Client: My target is a PAS domain-containing protein from Actinomycetes, possibly just one domain of it. I want to cover a site centred on a helical face with a nanobody.

Target: MGVKDSYAVVVADTDGLIRSWDSGAERLLGHQAGAVVGQRLDVIVPDEYKEAHWTAFHALMATPATSTDTALDRGAVRLPVHCQDGSVRPLAVRLILLRDPWGSPAGAVALFSAAEAPAGADALPEL

Starting nanobody: QVQLQESGGGLVQAGGSLRLSCAASGRTSSTDFYGWFRQAPGKEREFVAAINVRSGGAKYVDSVKGRFTISRDNSKNTVYLEMNSLKPEDTAVYYCGAVSLNLGEDSEEPFKIYWGQGTQVTVSS

The predicted pose of the binder on its target:
């Protein structure tokens, strides 16, 4: 393997089931797509954070179609991520609420990176 | 850094109503998501309802849909749970939880839920 893949991309539906798990996610998080597609996001959420995660996820998936709230699109957040090998790694995560053509929630995308912020870009957007 | 105080619990007959309040204080600027949870004796804490206080979006566990309503008053930093048509199986200690998404390297707990101390709800038959 030559140059490292810097990003992992995971897509979940409105029920929090994993629908897409790219090659970057396989390398960074350790699970093979065939093992986790169709599973709940629990596989990457450490136990002590599951109540917080599902509280936020449920509320976001109920966002009204008319809402202009962009809470997830406030930038990256460094979150603890449970990897296949049992480790919990702090990764930079950008979260995007997916909306259908009529504005209703259709799921979420998480983009993960283990890289540190580039020089001169140390300000993550405030949540 | 966020403190939550629940109130409004008590004893009520089946079919009755109660309104719980969760007053938030402290650094509430990063706590956009609130939840109500409940714990009956000998059981694990279970999710009841959640709200995004920015959008008003709310979700409920199936067993309370149509009976319970979660809402907020952002001017008071308070989240409510209106409970109607109460049943004996709703008897529990009810907890408010606030979800904090703290940013960056200067945060000690970048993702945390803060709990109140709970308020007892008892529904008699």
């Amino acid at each position: 393997m030559g140059v490292k893949d810097s990003y992992a991309v995971v897509v979940a539906d409105t029920d929090g089931l994993i629908r897409s798990w790219d090659s970057g996610a396989e390398r960074l998080l350790g699970h093979q797509a065939g093992a986790v597609v169709g599973q709940r996001l629990d596989v990457i959420v450490p136990d002590e954070y599951k109540e917080a995660h599902w509280t936020a996820f449920h509320a976001l998936m109920a966002t009204p179609a008319t809402s202009t709230d962009t809470a997830l699109d406030r930038g990256a957040v460094r979150l603890p991520v449970h990897c296949q090998d049992g480790s919990v790694r702090p990764l930079a995560v950008r979260l995007i609420l997916l909306r259908d053509p009529w504005g209703s929630p259709a799921g979420a995308v998480a983009l993960f990176s283990a890289a540190e912020a580039p020089a001169g870009a140390d300000a993550l957007p405030e949540l | 850094q966020v403190q939550l105080q629940e109130s409004g619990g008590g004893l009520v007959q089946a079919g009755g109503s109660l309104r719980l309040s969760c007053a938030a204080s402290g650094r509430t600027s990063s706590t956009d998501f609130y939840g109500w949870f409940r714990q009956a004796p000998g059981k694990e804490r279970e999710f009841v309802a959640a709200i995004n206080v920015r959008s008003g979006g709310a979700k409920y566990v199936d067993s309370v849909k149509g009976r319970f309503t979660i809402s907020r008053d952002n001017s008071k930093n308070t989240v409510y749970l209106e409970m109607n048509s109460l049943k004996p199986e709703d008897t529990a200690v009810y907890y408010c939880g606030a979800v904090s998404l703290n940013l960056g390297e200067d945060s000690e707990e970048p993702f945390k839920i803060y709990w109140g101390q709970g308020t007892q709800v008892t529904v008699s038959s």

Consultant: All structures and outcomes here are computed, and none is measured. Numbering runs sequentially along each chain, with no antibody scheme. Swaps are always in the nanobody, and each mutant is compared with the template, the best design so far.

Client: What about Gly35→Leu + Ala58→Leu + Leu101→Lys? The old residues only graze target Thr55, Ala62 and Leu127, respectively.

Consultant: Predicted affinity is much lower, and no reliable binding mode emerges. Leucine may crowd the two small positions, though the swaps can't be separated.

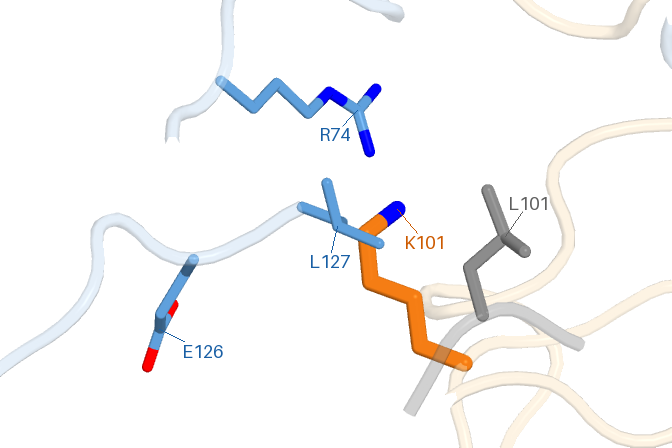
Leu101→Lys, overlaid on the earlier pose near target Arg74, Glu126 and Leu127, with the old side chain gray, the new orange and the target blue. Only one of the repeated predictions is pictured each time, with dashes for its possible hydrogen bonds; a bond that most other predictions lack is treated as absent in the text.

Client: And Asp32→Ser + Ile51→Asp? Asp32 brushes target Ala71, and Ile51 target Ala59.

Consultant: This mutant is a far poorer predicted binder, with no dependable placement. That isoleucine usually faces a nanobody's core, where a charge could disturb CDR2.

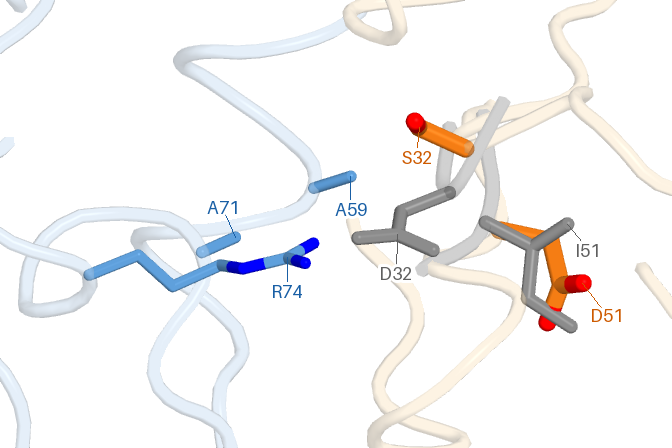
Asp32→Ser + Ile51→Asp, with target Ala59, Ala71 and Arg74.

Client: Take Ala50→Gln + Ser55→Asn + Asn102→Leu. Ala50 rests on target Thr55, Ser55 skims the target loop around Pro64, and Asn102 grazes target Val77.

Consultant: Predicted affinity falls sharply, and the docking is uncertain. Perhaps glutamine is too long for the space alanine fills against the helix.

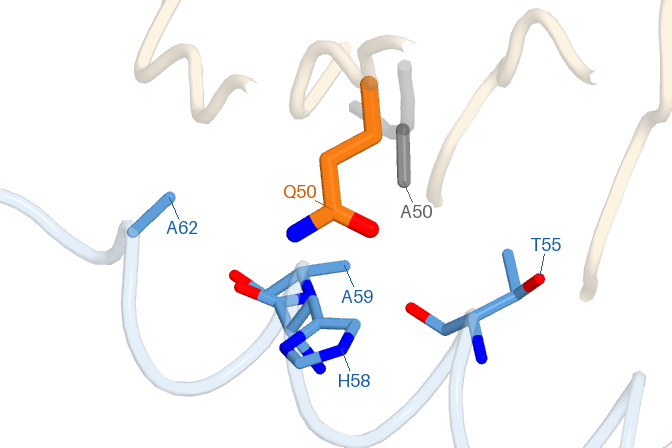
Ala50→Gln, with target Thr55, His58, Ala59 and Ala62.

Client: How does Phe33→Leu + Asn52→Phe + Phe111→Leu fare? Phe33 covers target Ala56, Ala59 and Leu60; Asn52 hydrogen-bonds to target Asp69; Phe111 lies against target Tyr49, Ala52, His53 and Leu79.

Consultant: It is a much poorer predicted binder, without a trustworthy pose. Leucines probably cover less surface than the rings, and phenylalanine cannot make asparagine's hydrogen bond.

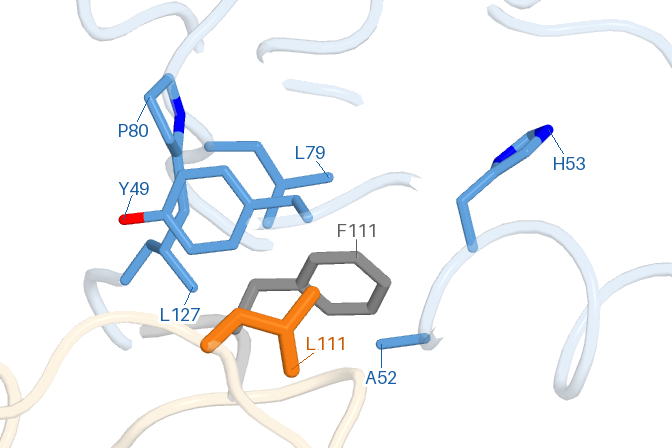
Phe111→Leu, with target Tyr49, Ala52, His53 and Leu79.

Client: Consider Ile51→Trp + Gly57→Phe + Phe111→Gln. Ile51 brushes target Ala59, Gly57 skims target Ala59 and Ala62 through Pro64, and Phe111 has the patch around target Tyr49.

Consultant: Predicted affinity is far lower, with no settled position. Bulky rings may distort CDR2, while glutamine may suit that largely nonpolar patch poorly.

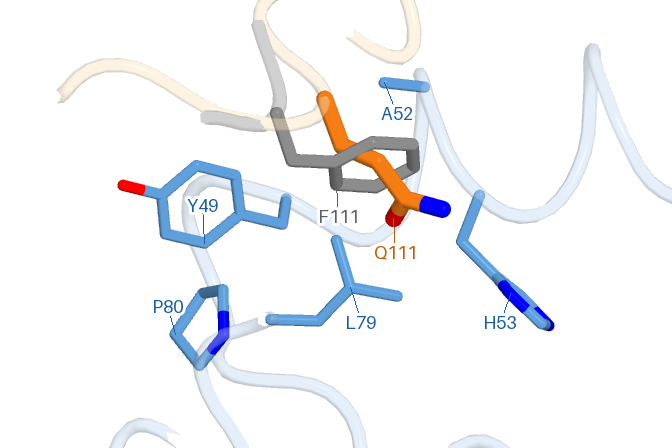
Phe111→Gln, with target Tyr49, Ala52, His53 and Leu79.

Client: What of Glu105→Pro + Phe111→Tyr + Ile113→Ser? Glu105 has no lasting contact, Phe111 occupies the same patch, and Ile113 leans on target Ala52.

Consultant: This is a better predicted binder and becomes the template. Pro105 grazes target Ala76 and Arg78, Tyr111 keeps target Tyr49, Ala52 and His53, and Ser113 just reaches target Ala52. The nanobody shifts: its Phe37 meets target Glu51, its Ala50 meets target Ala59, and its Lys59 hydrogen-bonds to the target's Thr14 backbone, while its Asn52 loses the bond to target Asp69. Proline may stiffen CDR3, but no swap can be credited alone.

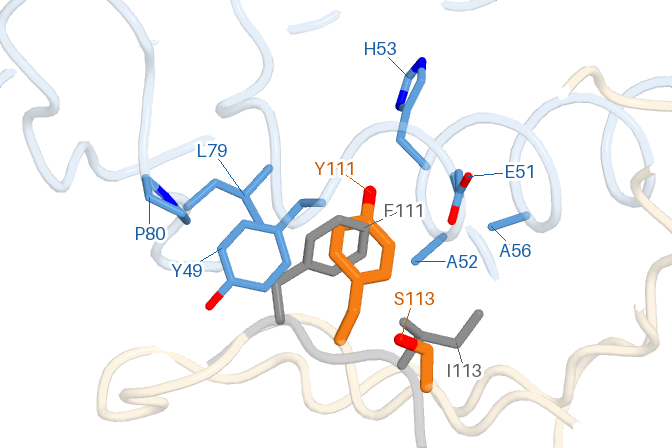
Phe111→Tyr + Ile113→Ser, with target Tyr49, Glu51, Ala52 and His53.

Client: And Gly104→Arg + Tyr111→Phe? Gly104 lightly touches target Val77 and Arg78; Tyr111 sits against target Tyr49, Ala52 and His53.

Consultant: Predicted affinity is essentially unchanged, so the template stays. Arg104 only brushes target Arg78, and Phe111 keeps tyrosine's partners, suggesting that the ring matters more than the hydroxyl.

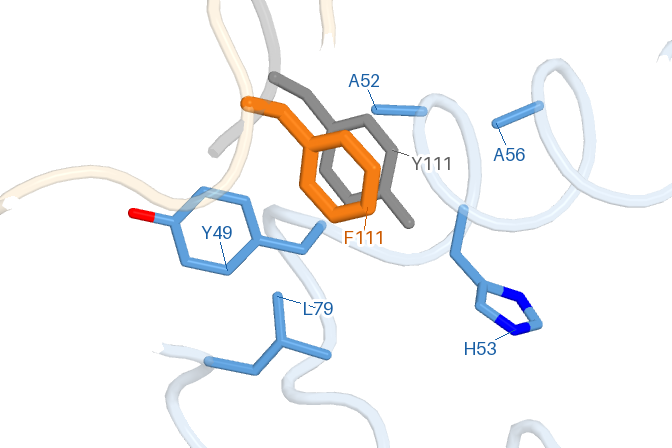
Tyr111→Phe, with target Tyr49, Ala52 and His53.

Client: Suppose Phe33→Tyr + Ala50→Gln + Pro105→Ile. Phe33 covers target Ala56, Ala59 and Leu60; Ala50 meets target Thr55 and Ala59; Pro105 grazes target Ala76 and Arg78.

Consultant: The result is a far poorer predicted binder that finds no convincing placement. Glutamine may again crowd the helix, or the added hydroxyl may fit badly among nonpolar neighbours.

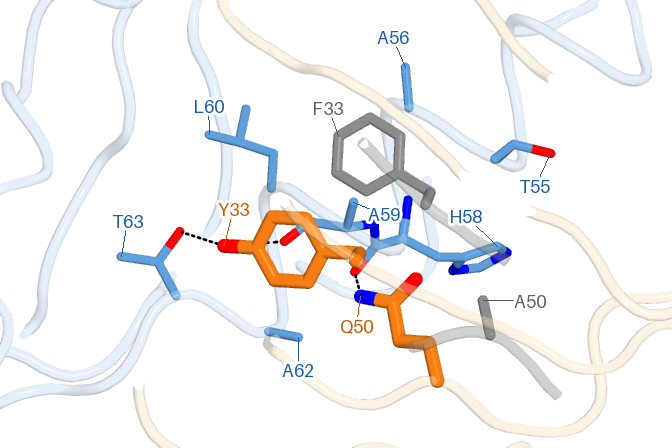
Phe33→Tyr + Ala50→Gln, with target Thr55, Ala56, Ala59 and Leu60.

Client: What about Phe33→Leu + Tyr111→Asn + Ser113→Met? Both rings lie on their helical patches, and Ser113 skims target Ala52.

Consultant: Predicted affinity drops steeply, leaving the pose unresolved. Losing both aromatic contacts is a plausible cause.

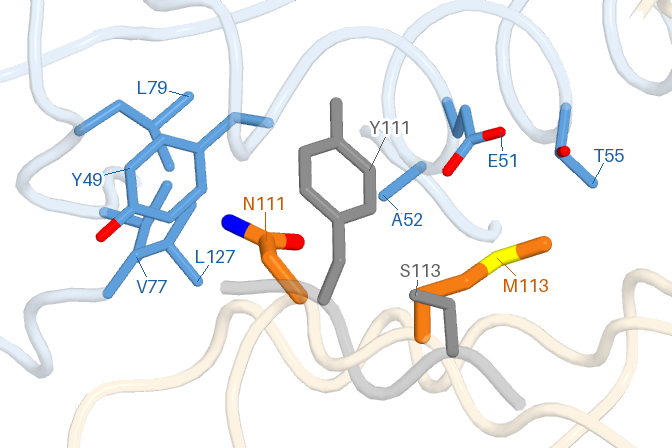
Tyr111→Asn + Ser113→Met, with target Tyr49, Glu51 and Ala52.

Client: And Gly104→Lys + Tyr111→Asn, replacing the light touch on target Val77 and Arg78 and the ring against target Tyr49, Ala52 and His53?

Consultant: That is a poorer predicted binder. Lys104 makes no lasting contact, and Asn111 only grazes target Tyr49. The nanobody's Pro110 leaves target Tyr49 and Leu79, and its Lys59 loses the bond to target Thr14. Since arginine seemed tolerated at 104, the missing ring is the likelier cause.

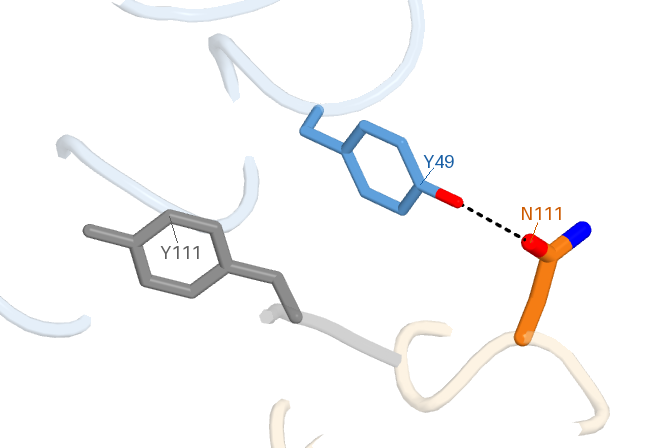
Tyr111→Asn beside target Tyr49, with the old binder overlaid on the new pose.

Client: How about Arg54→Glu + Val99→Tyr + Tyr111→Phe? Arg54 contacts target Asp69, Val99 rests on target Ala52 and Thr55, and Tyr111 is beside target Tyr49, Ala52 and His53.

Consultant: Predicted affinity is much lower, and no pose is reliable. Phe111 was tolerated before, so suspicion falls on glutamate repelling target Asp69 or tyrosine overfilling valine's space.

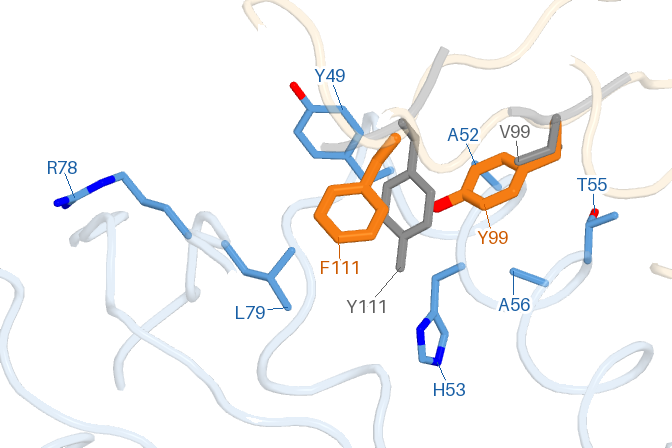
Tyr111→Phe + Val99→Tyr, overlaid on the earlier pose, with target Tyr49, Ala52, His53 and Thr55.

Client: Take Gly57→Ile + Gly104→Leu + Ser107→Asp. Gly57 brushes target Ala59 and Ala62, Gly104 target Val77 and Arg78, and Ser107 target Arg78.

Consultant: It is a far poorer predicted binder. Yet Ile57 meets target Ala62 and Pro64, Leu104 lies along target Ala76 through Arg78 with a backbone hydrogen bond to Ala76, and Asp107 forms a salt bridge with target Arg78. The nanobody's Asn52 and Leu103 lose target Ala59 and Val77, respectively. The contacts don't explain so large a drop.

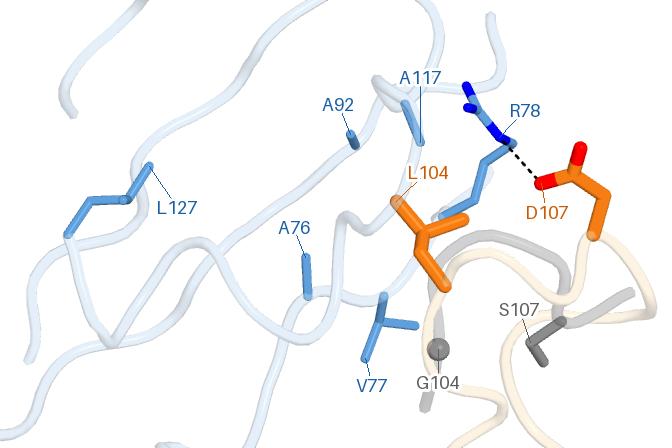
Gly104→Leu + Ser107→Asp, with target Ala76, Val77 and Arg78.

Client: What of Gly104→Ser + Glu108→Thr? Gly104 skims target Val77 and Arg78, and Glu108 has no steady partner.

Consultant: Predicted affinity is much higher, and this becomes the template. Ser104 makes a backbone-to-backbone hydrogen bond with target Arg78, and Thr108 nestles against target Arg78 and Pro90. The nanobody's Lys59 gains a salt bridge to target Asp15, though its Asn52 leaves target Ala59. Together the swaps probably fasten CDR3 to the strand's edge.

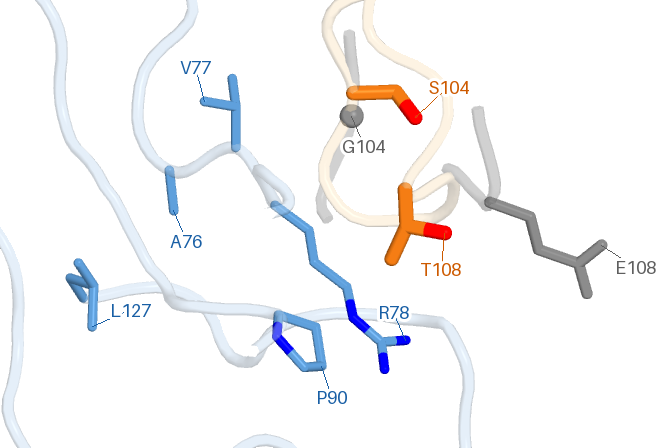
Gly104→Ser + Glu108→Thr, with target Val77, Arg78 and Pro90.

Client: And Val53→Ala + Gly57→Ala + Glu109→Asp? Val53 has no lasting contact, Gly57 grazes target Ala62, and Glu109 leans on target Tyr49.

Consultant: This mutant is a poorer predicted binder. Ala53 still has no partner, Ala57 presses on target Ala62, and the shorter Asp109 hardly reaches target Tyr49. Target Arg74 gains a salt bridge with the nanobody's Asp32 but sits near its like-charged Arg54. The nanobody also loses Ser55's contact with target Pro64, Lys59's salt bridge and Ser104's backbone bond, which likely outweighs the gains.

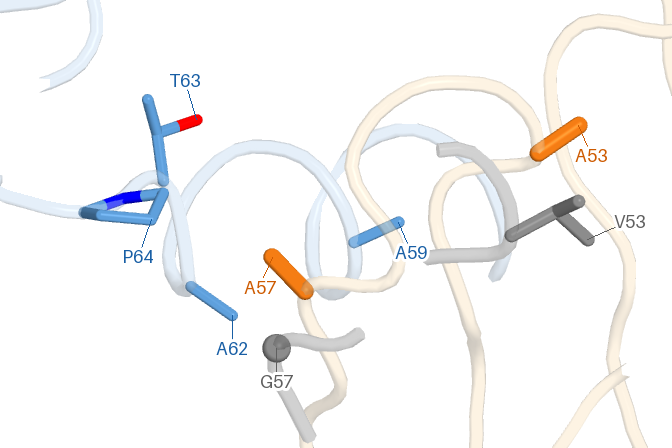
Gly57→Ala + Val53→Ala, with target Ala59, Ala62 and Pro64.

Client: Consider Ala58→Leu + Leu101→Tyr + Ser104→Leu. Ala58 brushes target Ala62, Leu101 skims target Ala56 and Arg74, and Ser104 has its backbone bond to target Arg78.

Consultant: Predicted affinity is far lower, with no credible docking. The larger side chains may displace the loops, but which is responsible is unclear.

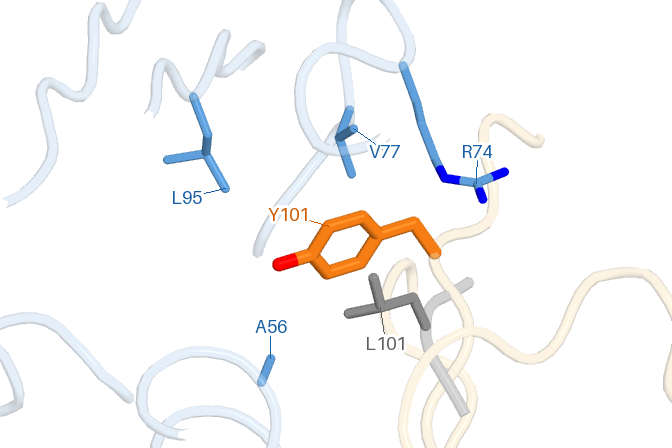
Leu101→Tyr, with target Ala56, Arg74, Val77 and Leu95.

Client: Which design comes out best?

Consultant: The one carrying Gly104→Ser + Glu105→Pro + Glu108→Thr + Phe111→Tyr + Ile113→Ser, all in CDR3. It is a much better predicted binder than the start, with a confidently modelled interface.

Final nanobody: QVQLQESGGGLVQAGGSLRLSCAASGRTSSTDFYGWFRQAPGKEREFVAAINVRSGGAKYVDSVKGRFTISRDNSKNTVYLEMNSLKPEDTAVYYCGAVSLNLSPDSTEPYKSYWGQGTQVTVSS

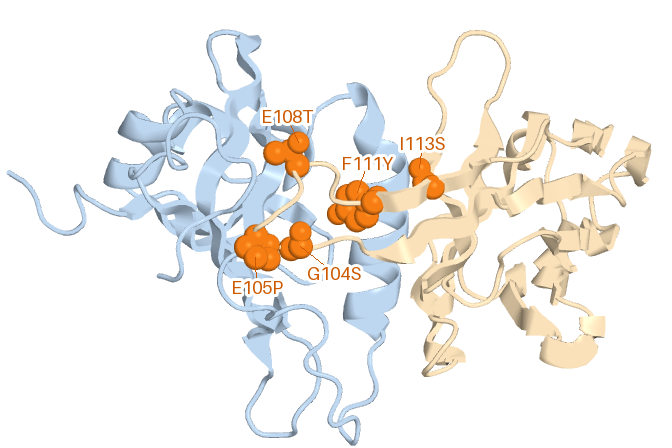
The final complex, target pale blue and nanobody pale orange, with side chains that differ from the start as orange spheres.

Client: So what does this target want?

Consultant: The predictions favor aromatic rings on its helical face: nanobody Phe33 over target Ala56, Ala59 and Leu60, and Tyr or Phe at 111 against target Tyr49, Ala52 and His53. Compact Ala50 and Val99 fit beside target Thr55. The framework contributes too, with Phe37, Arg45 and Trp115 around target Glu51, and Phe47 on target His58.

They also favor CDR3 hugging the strands: Ser104's backbone bonded to target Arg78, Thr108 on target Arg78 and Pro90, and Pro110 on target Tyr49, Leu79 and Pro80. Positive Arg54 and Lys59 pair with target Asp69 and Asp15.

They disfavor losing either ring, enlarging nanobody positions 35, 50, 57, 58 or 99, replacing Ile51, or making 54 acidic. Because every swap came with others, these cautions are inferences, and extra contacts alone don't guarantee higher predicted affinity.